Designing a nanobody against a Bacteroidota acyltransferase

Target acyltransferase: MEACTKIITTLSWIRGTDKGHVHIGEDTWIGPFTVIDGEYDHITLGRGVNVSSGAQILTHDTVKRCITGREYAHIDHKPTTIGDHVFIGTNAVILKGCHIGDRSVVAAGAVVLEDTIVPSDSLVYGVPAKIKPLQKPHANPLQ

Starting nanobody: DVQLVESGGGLVQPGGSLRLSCAASESIFRNNEMAWYRQGPGEQRELVAVITISGRAGYADSVKGRFTISRDNAKNMVYLLMSNLRPEDTAVYYCNRSSSEPWGQGTQVTVSS

Predicted starting complex, target first:
């Protein structure tokens, strides 16, 4: 079977490809109105990742630069990594320095704070996001 | 095979320290983040600490500044150094590469005056 990556670039803002910062695995789907911001640091998306519409995956911020009136002049940046077969829900926000382990689900609207490390097979939800085991589907009568 | 063996638990007074060890098989350990979880009586298993292959660590808010996770990739070992222990840290502690099966037997930590 041929592997392919599908990216909706006309409706997705993917930054940092010209810098070699963006690494996207095969069979990954990136939906519309998404931000994949690798301008200031590396973003890795594994294979078979789904990035739902409106999700934002970030690698930098200017918080300190702003609140110190430019006395702190640097842009803070950290790499962000998404494992294989991760589902990222609609309008989720993943801040700089995060690692999302394989087969995890980031629920719609979750805000994953900087430097969060999520082990594989987790559910990540809420604002600020919490982490719990991903529940296996229940068998139903038709199975 | 399931090869997750936790050790180092015990009874300790509040403010004390313990060092937990986890021996993991190569198939569980290699190329994976490793984590410590805990489960208190009648509670759900909760993430305590996680460490990536490169050594980046993350901690639950309840243990930040008190617990340190580390790994020895050559020996397939993960450690949890627990200091300034509190009664609420009482739980069975488990290591794993993920939030799901398989699980080891765990190691009991009891913090009691």
């Amino acid at each position: 079977m041929e592997a392919c990556t599908k990216i909706i670039t006309t409706l997705s803002w993917i930054r940092g490809t010209d810098k070699g910062h963006v690494h996207i695995g095969e069979d990954t789907w990136i939906g519309p109105f998404t931000v994949i911001d690798g301008e200031y640091d590396h973003i890795t998306l594994g294979r078979g990742v789904n990035v739902s519409s409106g999700a934002q995956i970030l690698t930098h911020d200017t918080v300190k630069r702003c609140i110190t009136g430019r006395e702190y002049a640097h842009i803070d940046h950290k790499p962000t990594t998404i494992g294989d077969h991760v589902f990222i829900g609609t309008n989720a926000v993943i801040l700089k320095g995060c690692h999302i382990g394989d087969r995890s689900v980031v629920a719609a609207g979750a805000v994953v704070l900087e430097d969060t490390i999520v082990p594989s097979d987790s559910l990540v939800y809420g604002v600020p996001a919490k982490i719990k085991p991903l529940q296996k589907p229940h068998a139903n009568p038709l199975q | 095979d399931v090869q997750l063996v936790e050790s180092g638990g015990g009874l300790v007074q509040p403010g004390g320290s313990l060092r937990l060890s986890c021996a993991a098989s190569e198939s569980i350990f290699r190329n994976n983040e490793m984590a410590w979880y805990r489960q208190g009586p009648g509670e759900q298993r909760e993430l305590v600490a996680v460490i990536t292959i490169s050594g980046r660590a993350g901690y639950a808010d309840s243990v930040k500044g008190r617990f340190t996770i580390s790994r020895d990739n050559a020996k397939n070992m993960v450690y949890l150094l627990m200091s300034n222990l509190r009664p609420e840290d009482t739980a069975v502690y488990y290591c794993n590469r993920s939030s799901s099966e398989p699980w080891g037997q765990g190691t009991q930590v009891t913090v009691s005056s």

The site centers on the target's Asp115 to Ser122 stretch, mostly loop, with His99 and Pro133 nearby. The nanobody starts with CDR2 against target Ile117, CDR1 and framework Leu47 against target Pro119, and CDR3 along target Ser120 to Ser122. Numbering is sequential along each chain, not by an antibody scheme. All structures and binding effects here come from computation rather than experiment.

Step 1. What does E33I/V50A/G58N/S99T do to the starting design?

Result: It is expected to enhance affinity greatly and becomes the running best. Binder Ile33 gives up glutamate's hydrogen bonds to target Ser120 but adds packing against target His99 and Ile117, a surface that plausibly suits a nonpolar side chain. Binder Ala50 still meets Ile117, while Asn58 rests against it and hydrogen-bonds to the target's Asp115 backbone. Binder Thr99 keeps serine's backbone bond to Ser120 and gains target Pro119 and the Asp121 backbone. No substitution can be credited alone.

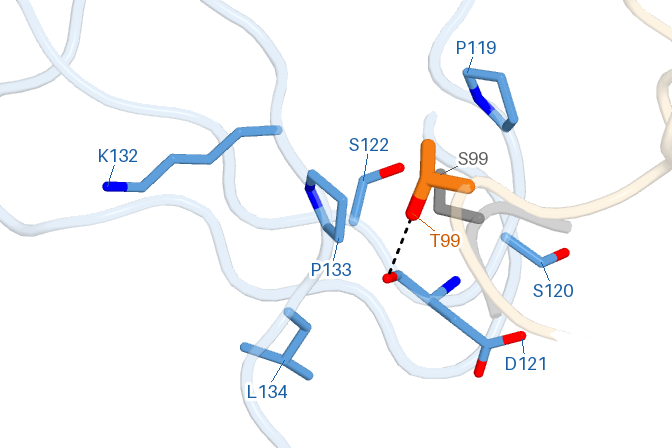
S99T beside target Ser120, Asp121 and Pro133, with the old side chain gray, the new one orange and target residues blue. Throughout, dashed lines are the polar contacts of just the one model drawn; the text goes by what most predictions agree on, which may be fewer bonds.

Step 2. How does the running best respond to S54E/R56H/S100N?

Result: Affinity is expected to rise, and all three substitutions carry forward. Binder position 56 trades a salt bridge to target Asp115 and contacts with target Gly97 for packing against His99. Binder Ser100 only grazes target Asp121, whereas the longer asparagine reaches target Pro133 and hydrogen-bonds to the Leu134 backbone. These gains may outweigh the lost salt bridge. Binder position 54 has no lasting contact either way.

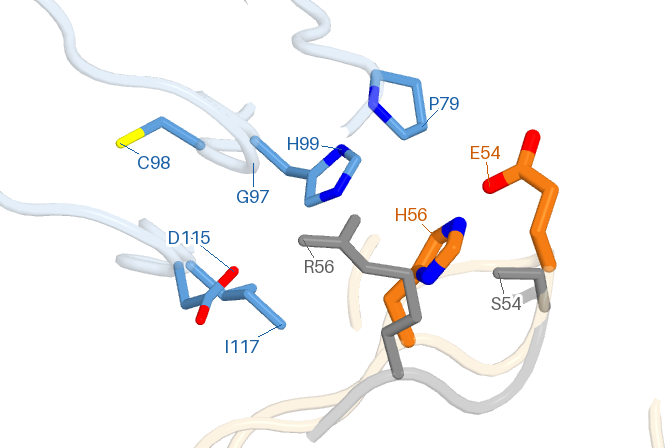
R56H/S54E with target Gly97, His99 and Asp115.

Step 3. What follows from I33K/A35T/R97N?

Result: This set is expected to reduce affinity sharply, so the running best stands. The variant has no reliable modelled placement, leaving only the old contacts to reason from. Binder Lys33 would put a charge where isoleucine lies against target His99 and Ile117, perhaps costing more than is gained by removing binder Arg97 from beside target Arg103.

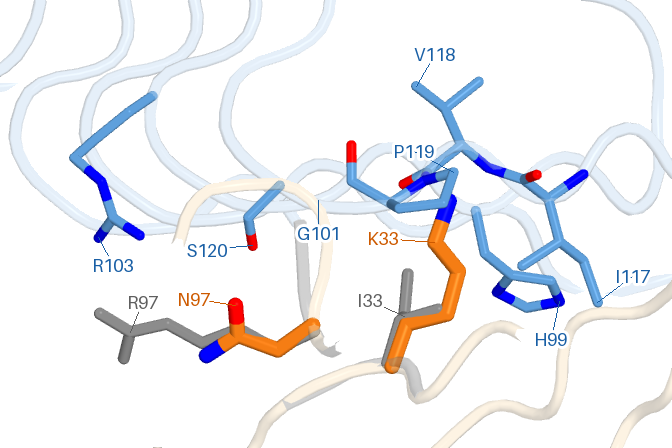
I33K/R97N overlaid on the earlier pose, with target His99, Arg103 and Ile117.

Step 4. How does A50V/A57S/N58Y/T99R fare?

Result: Much weaker binding is predicted, with no dependable pose, and the set is dropped. Binder Asn58 hydrogen-bonds to the target's Asp115 backbone, and binder Thr99 to target Ser120, Asp121 and Ser122. The bulkier tyrosine and arginine may not fit these close polar contacts.

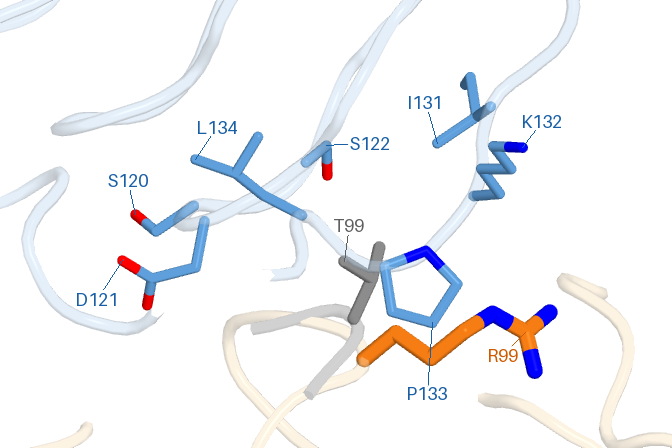
T99R overlaid on the earlier pose, with target Ser120, Ser122 and Pro133.

Step 5. What is the effect of N31R/R97K/E101G?

Result: It is expected to enhance affinity, giving a new running best. Binder Lys97 keeps the backbone bond to target Ser120 and remains near the like charge of target Arg103. Binder positions 31 and 101 make no stable contact before or after. Nearby, binder Thr99 settles against target Ser122 and binder Asn100 against Asp121, while some other CDR3 contacts lapse. The contacts do not clearly explain the gain.

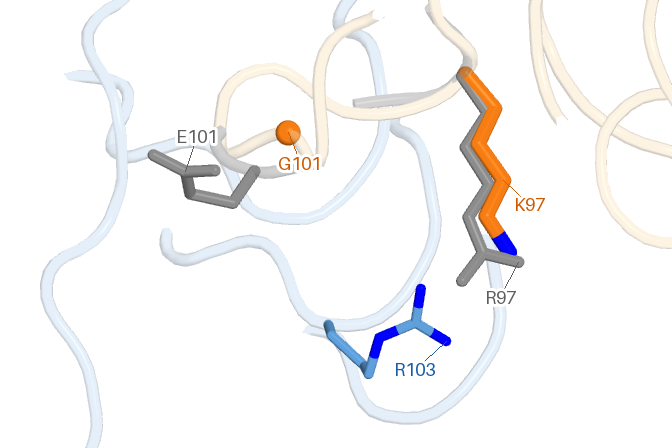
R97K/E101G with target Arg103.

Step 6. Does I33A/A57V/T99V change the predicted affinity?

Result: It is expected to reduce affinity greatly and is discarded. The pose is uncertain, but binder Ala33 would cover less of target His99 and Ile117. Binder Val99 resembles threonine in shape yet has no hydroxyl to offer target Ser122.

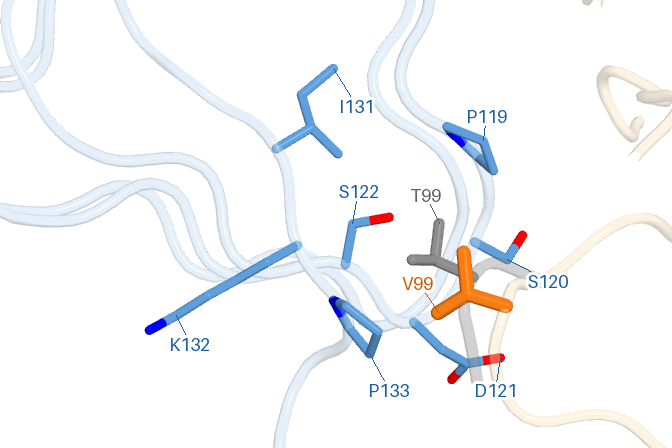
T99V with target Ser120, Ser122 and Pro133.

Step 7. What happens with I33Y/K97Y/S98T?

Result: Predicted affinity falls steeply, no trustworthy pose emerges, and the running best stays. Tyrosine may be too large for binder Ile33's place against target His99 and Ile117. The other substitutions could disturb the CDR3 segment that hydrogen-bonds to target Ser120 and Asp121.

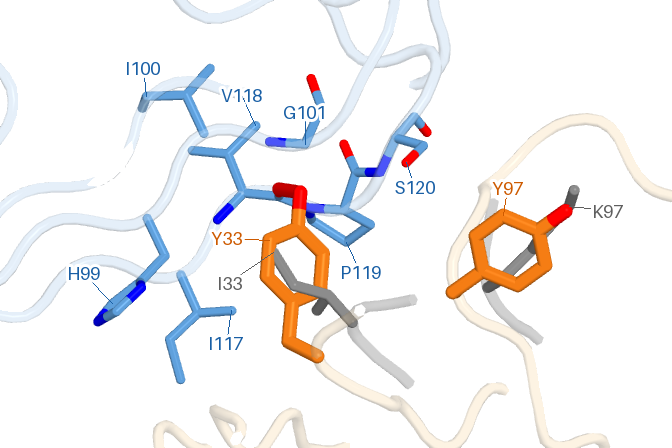
I33Y/K97Y with target His99, Ile117 and Ser120.

Step 8. Where does I33Q/A50V/N100R lead?

Result: A large reduction in affinity is expected, and the set is left behind. Its placement is unresolved. Binder Gln33 would bring a polar amide against target Ile117, and binder Arg100 may be too long to reproduce asparagine's bonds to the target backbone at Asp121 and Leu134.

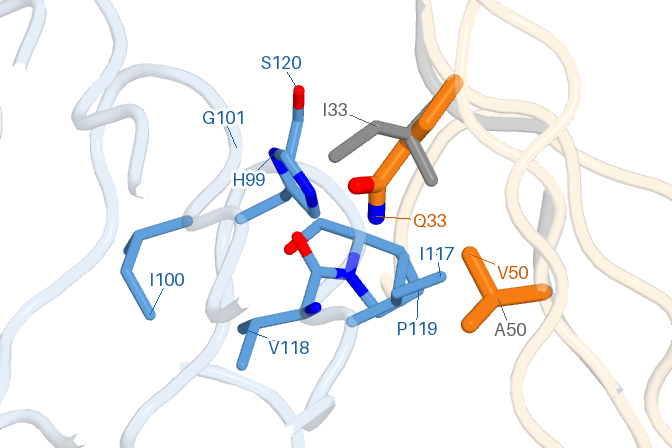
I33Q/A50V overlaid on the earlier pose, with target His99 and Ile117.

Step 9. How does I33V/A57T/T99A compare with the running best?

Result: It is expected to reduce affinity greatly and is not kept. Binder Val33 still meets target His99 and Ile117, and binder Thr57, like alanine, only brushes Ile117. Binder Ala99 retains its packing and its backbone bond to target Ser120 but loses the hydrogen bond to Ser122. Binder His56 also loses contact with His99. The missing hydroxyl may matter, though these modest changes only partly explain so large a drop.

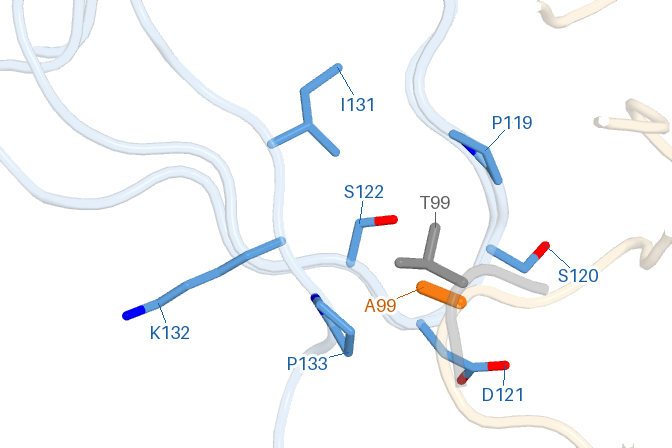
T99A with target Ser120, Ser122 and Pro133.

Step 10. What does T52S/S98R/N100V bring?

Result: Far lower affinity is predicted, without a settled pose, so nothing carries forward. Binder Ser52 has less surface than threonine for target His99 and Ile117. Binder Val100 cannot form side-chain hydrogen bonds. Binder Arg98 could in principle pair with target Asp121, but may not fit where serine bonds to it.

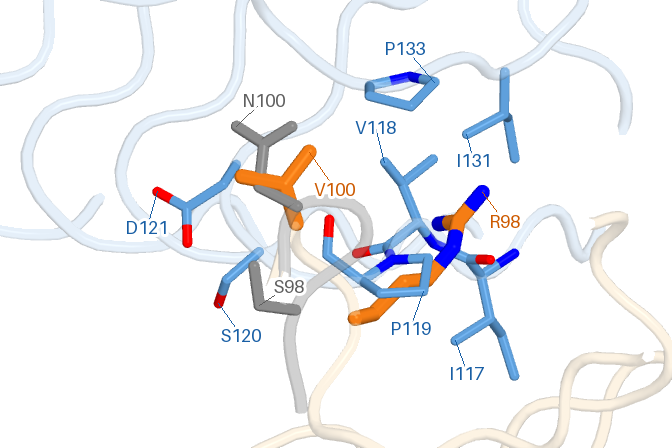
S98R/N100V overlaid on the earlier pose, with target Asp121 and Pro133.

Step 11. What is expected of I33A/I51V/S98R?

Result: The set is expected to reduce affinity markedly and is rejected. No convincing pose is found. Reduced packing from binder position 33 onto target Ile117 and loss of binder Ser98's bond to target Asp121 are both plausible causes. Binder Ile51 hardly reaches the target.

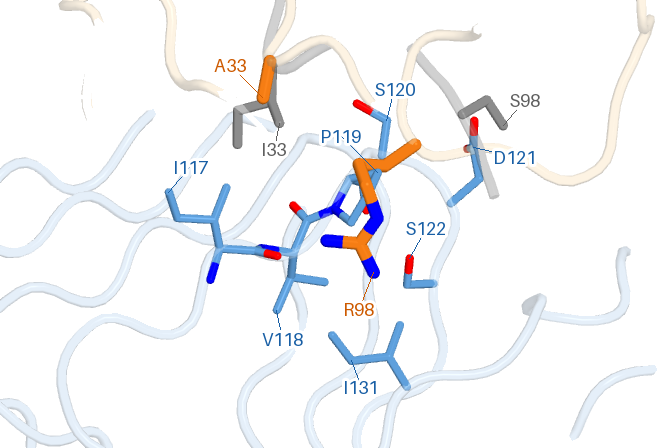
S98R/I33A overlaid on the earlier pose, with target Ile117 and Asp121.

Step 12. How does A35L/A50I/I51L/N58R turn out?

Result: Computed affinity is far poorer, the pose is doubtful, and the running best holds. Enlarging binder Ala35 and Ala50 may crowd target Pro119 and Ile117. Binder Arg58 would complement target Asp115 in charge, but asparagine bonds to that residue's backbone, a geometry arginine may not match.

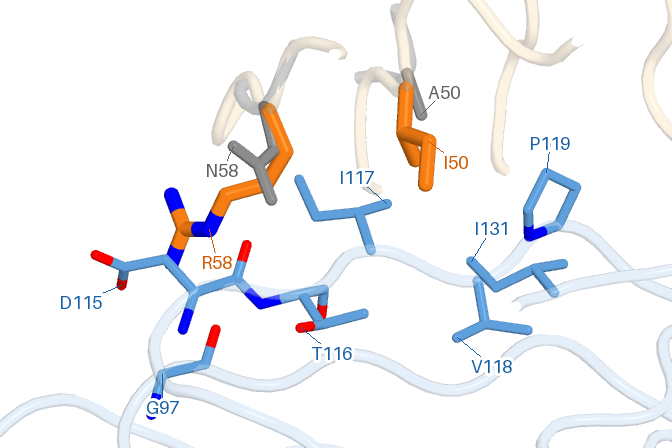
N58R/A50I overlaid on the earlier pose, with target Asp115 and Ile117.

Step 13. What comes of H56K/N58Y/T99S/N100S?

Result: This combination is expected to reduce affinity strongly and is set aside. It cannot be placed reliably. All four substitutions replace binder residues that touch the target, at His99, Asp115, Ser122 and Leu134 respectively, so the losses may accumulate. Keeping a hydroxyl at binder position 99 is not enough here.

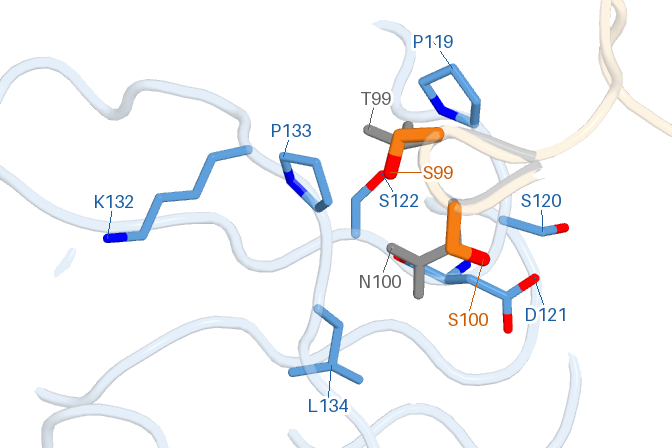
T99S/N100S overlaid on the earlier pose, with target Ser122, Pro133 and Leu134.

Step 14. How does I33L/A50W/K97A/N100D affect the design?

Result: A steep loss of affinity is expected, with no clear pose, and the running best is unchanged. Binder Trp50 may overfill alanine's space beside target Ile117. Binder Asp100 loses asparagine's side-chain hydrogen-bond donor and could be repelled by target Asp121.

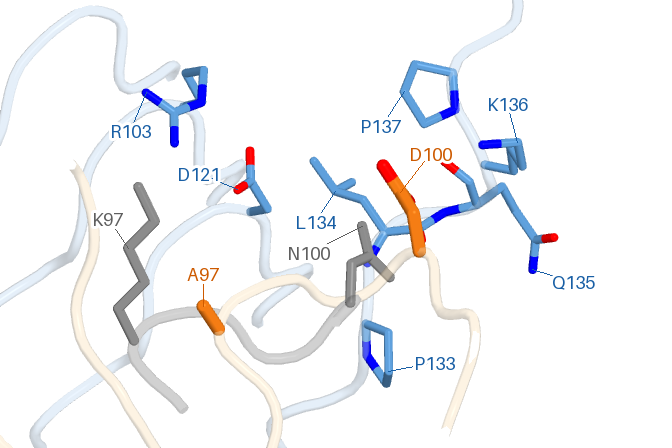
N100D/K97A with target Arg103, Asp121 and Leu134.

Step 15. What does I33F/I51Y/N100D do?

Result: It is expected to reduce affinity greatly and is not adopted. The pose is again uncertain. Aromatic rings at binder positions 33 and 51 may distort the surface facing target Ile117, while binder Asp100 would again put a negative charge near target Asp121.

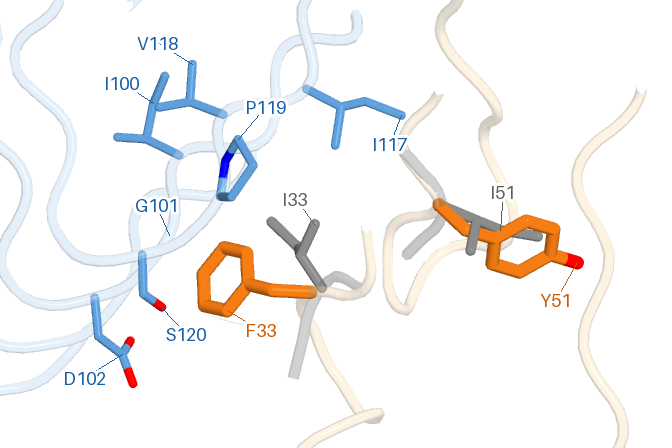
I33F/I51Y overlaid on the earlier pose, with target Ile117 and Pro119.

The best design overall comes from step 5. It combines the substitutions of steps 1, 2 and 5, has a confidently modelled interface, and is predicted to bind far better than the start.

Final nanobody: DVQLVESGGGLVQPGGSLRLSCAASESIFRRNIMAWYRQGPGEQRELVAAITIEGHANYADSVKGRFTISRDNAKNMVYLLMSNLRPEDTAVYYCNKSTNGPWGQGTQVTVSS

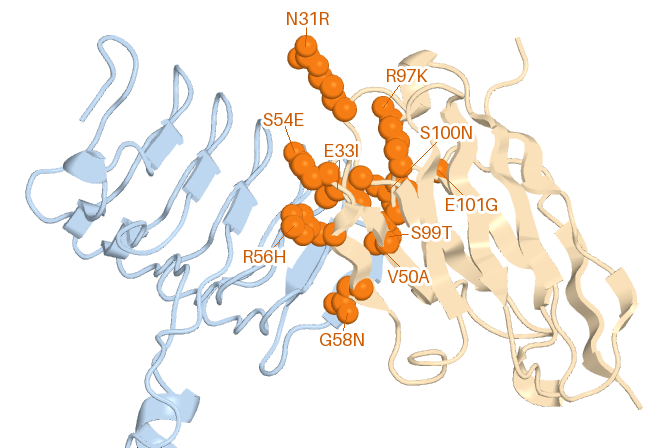
The final complex, with the target pale blue, the binder pale orange and side chains that differ from the start as orange spheres.

The predictions favor compact packing over target His99 and Ile117, supplied by binder Ile33, a small Ala50, Thr52 and His56, with framework Leu47 against target Pro119. They also favor short, neutral hydrogen-bonding side chains on the binder: Asn58 for the target's Asp115 backbone, Ser98 for its Asp121, Thr99 for its Ser122, and Asn100 for its Asp121 and Leu134 backbone. The backbone at binder positions 97 and 99 pairs with target Ser120.

The predictions disfavor sets that replace binder Ile33, enlarge Ala50, or put bulky or charged side chains at binder positions 58 and 98 to 100. Because every step changes several residues, each single-position preference remains an inference.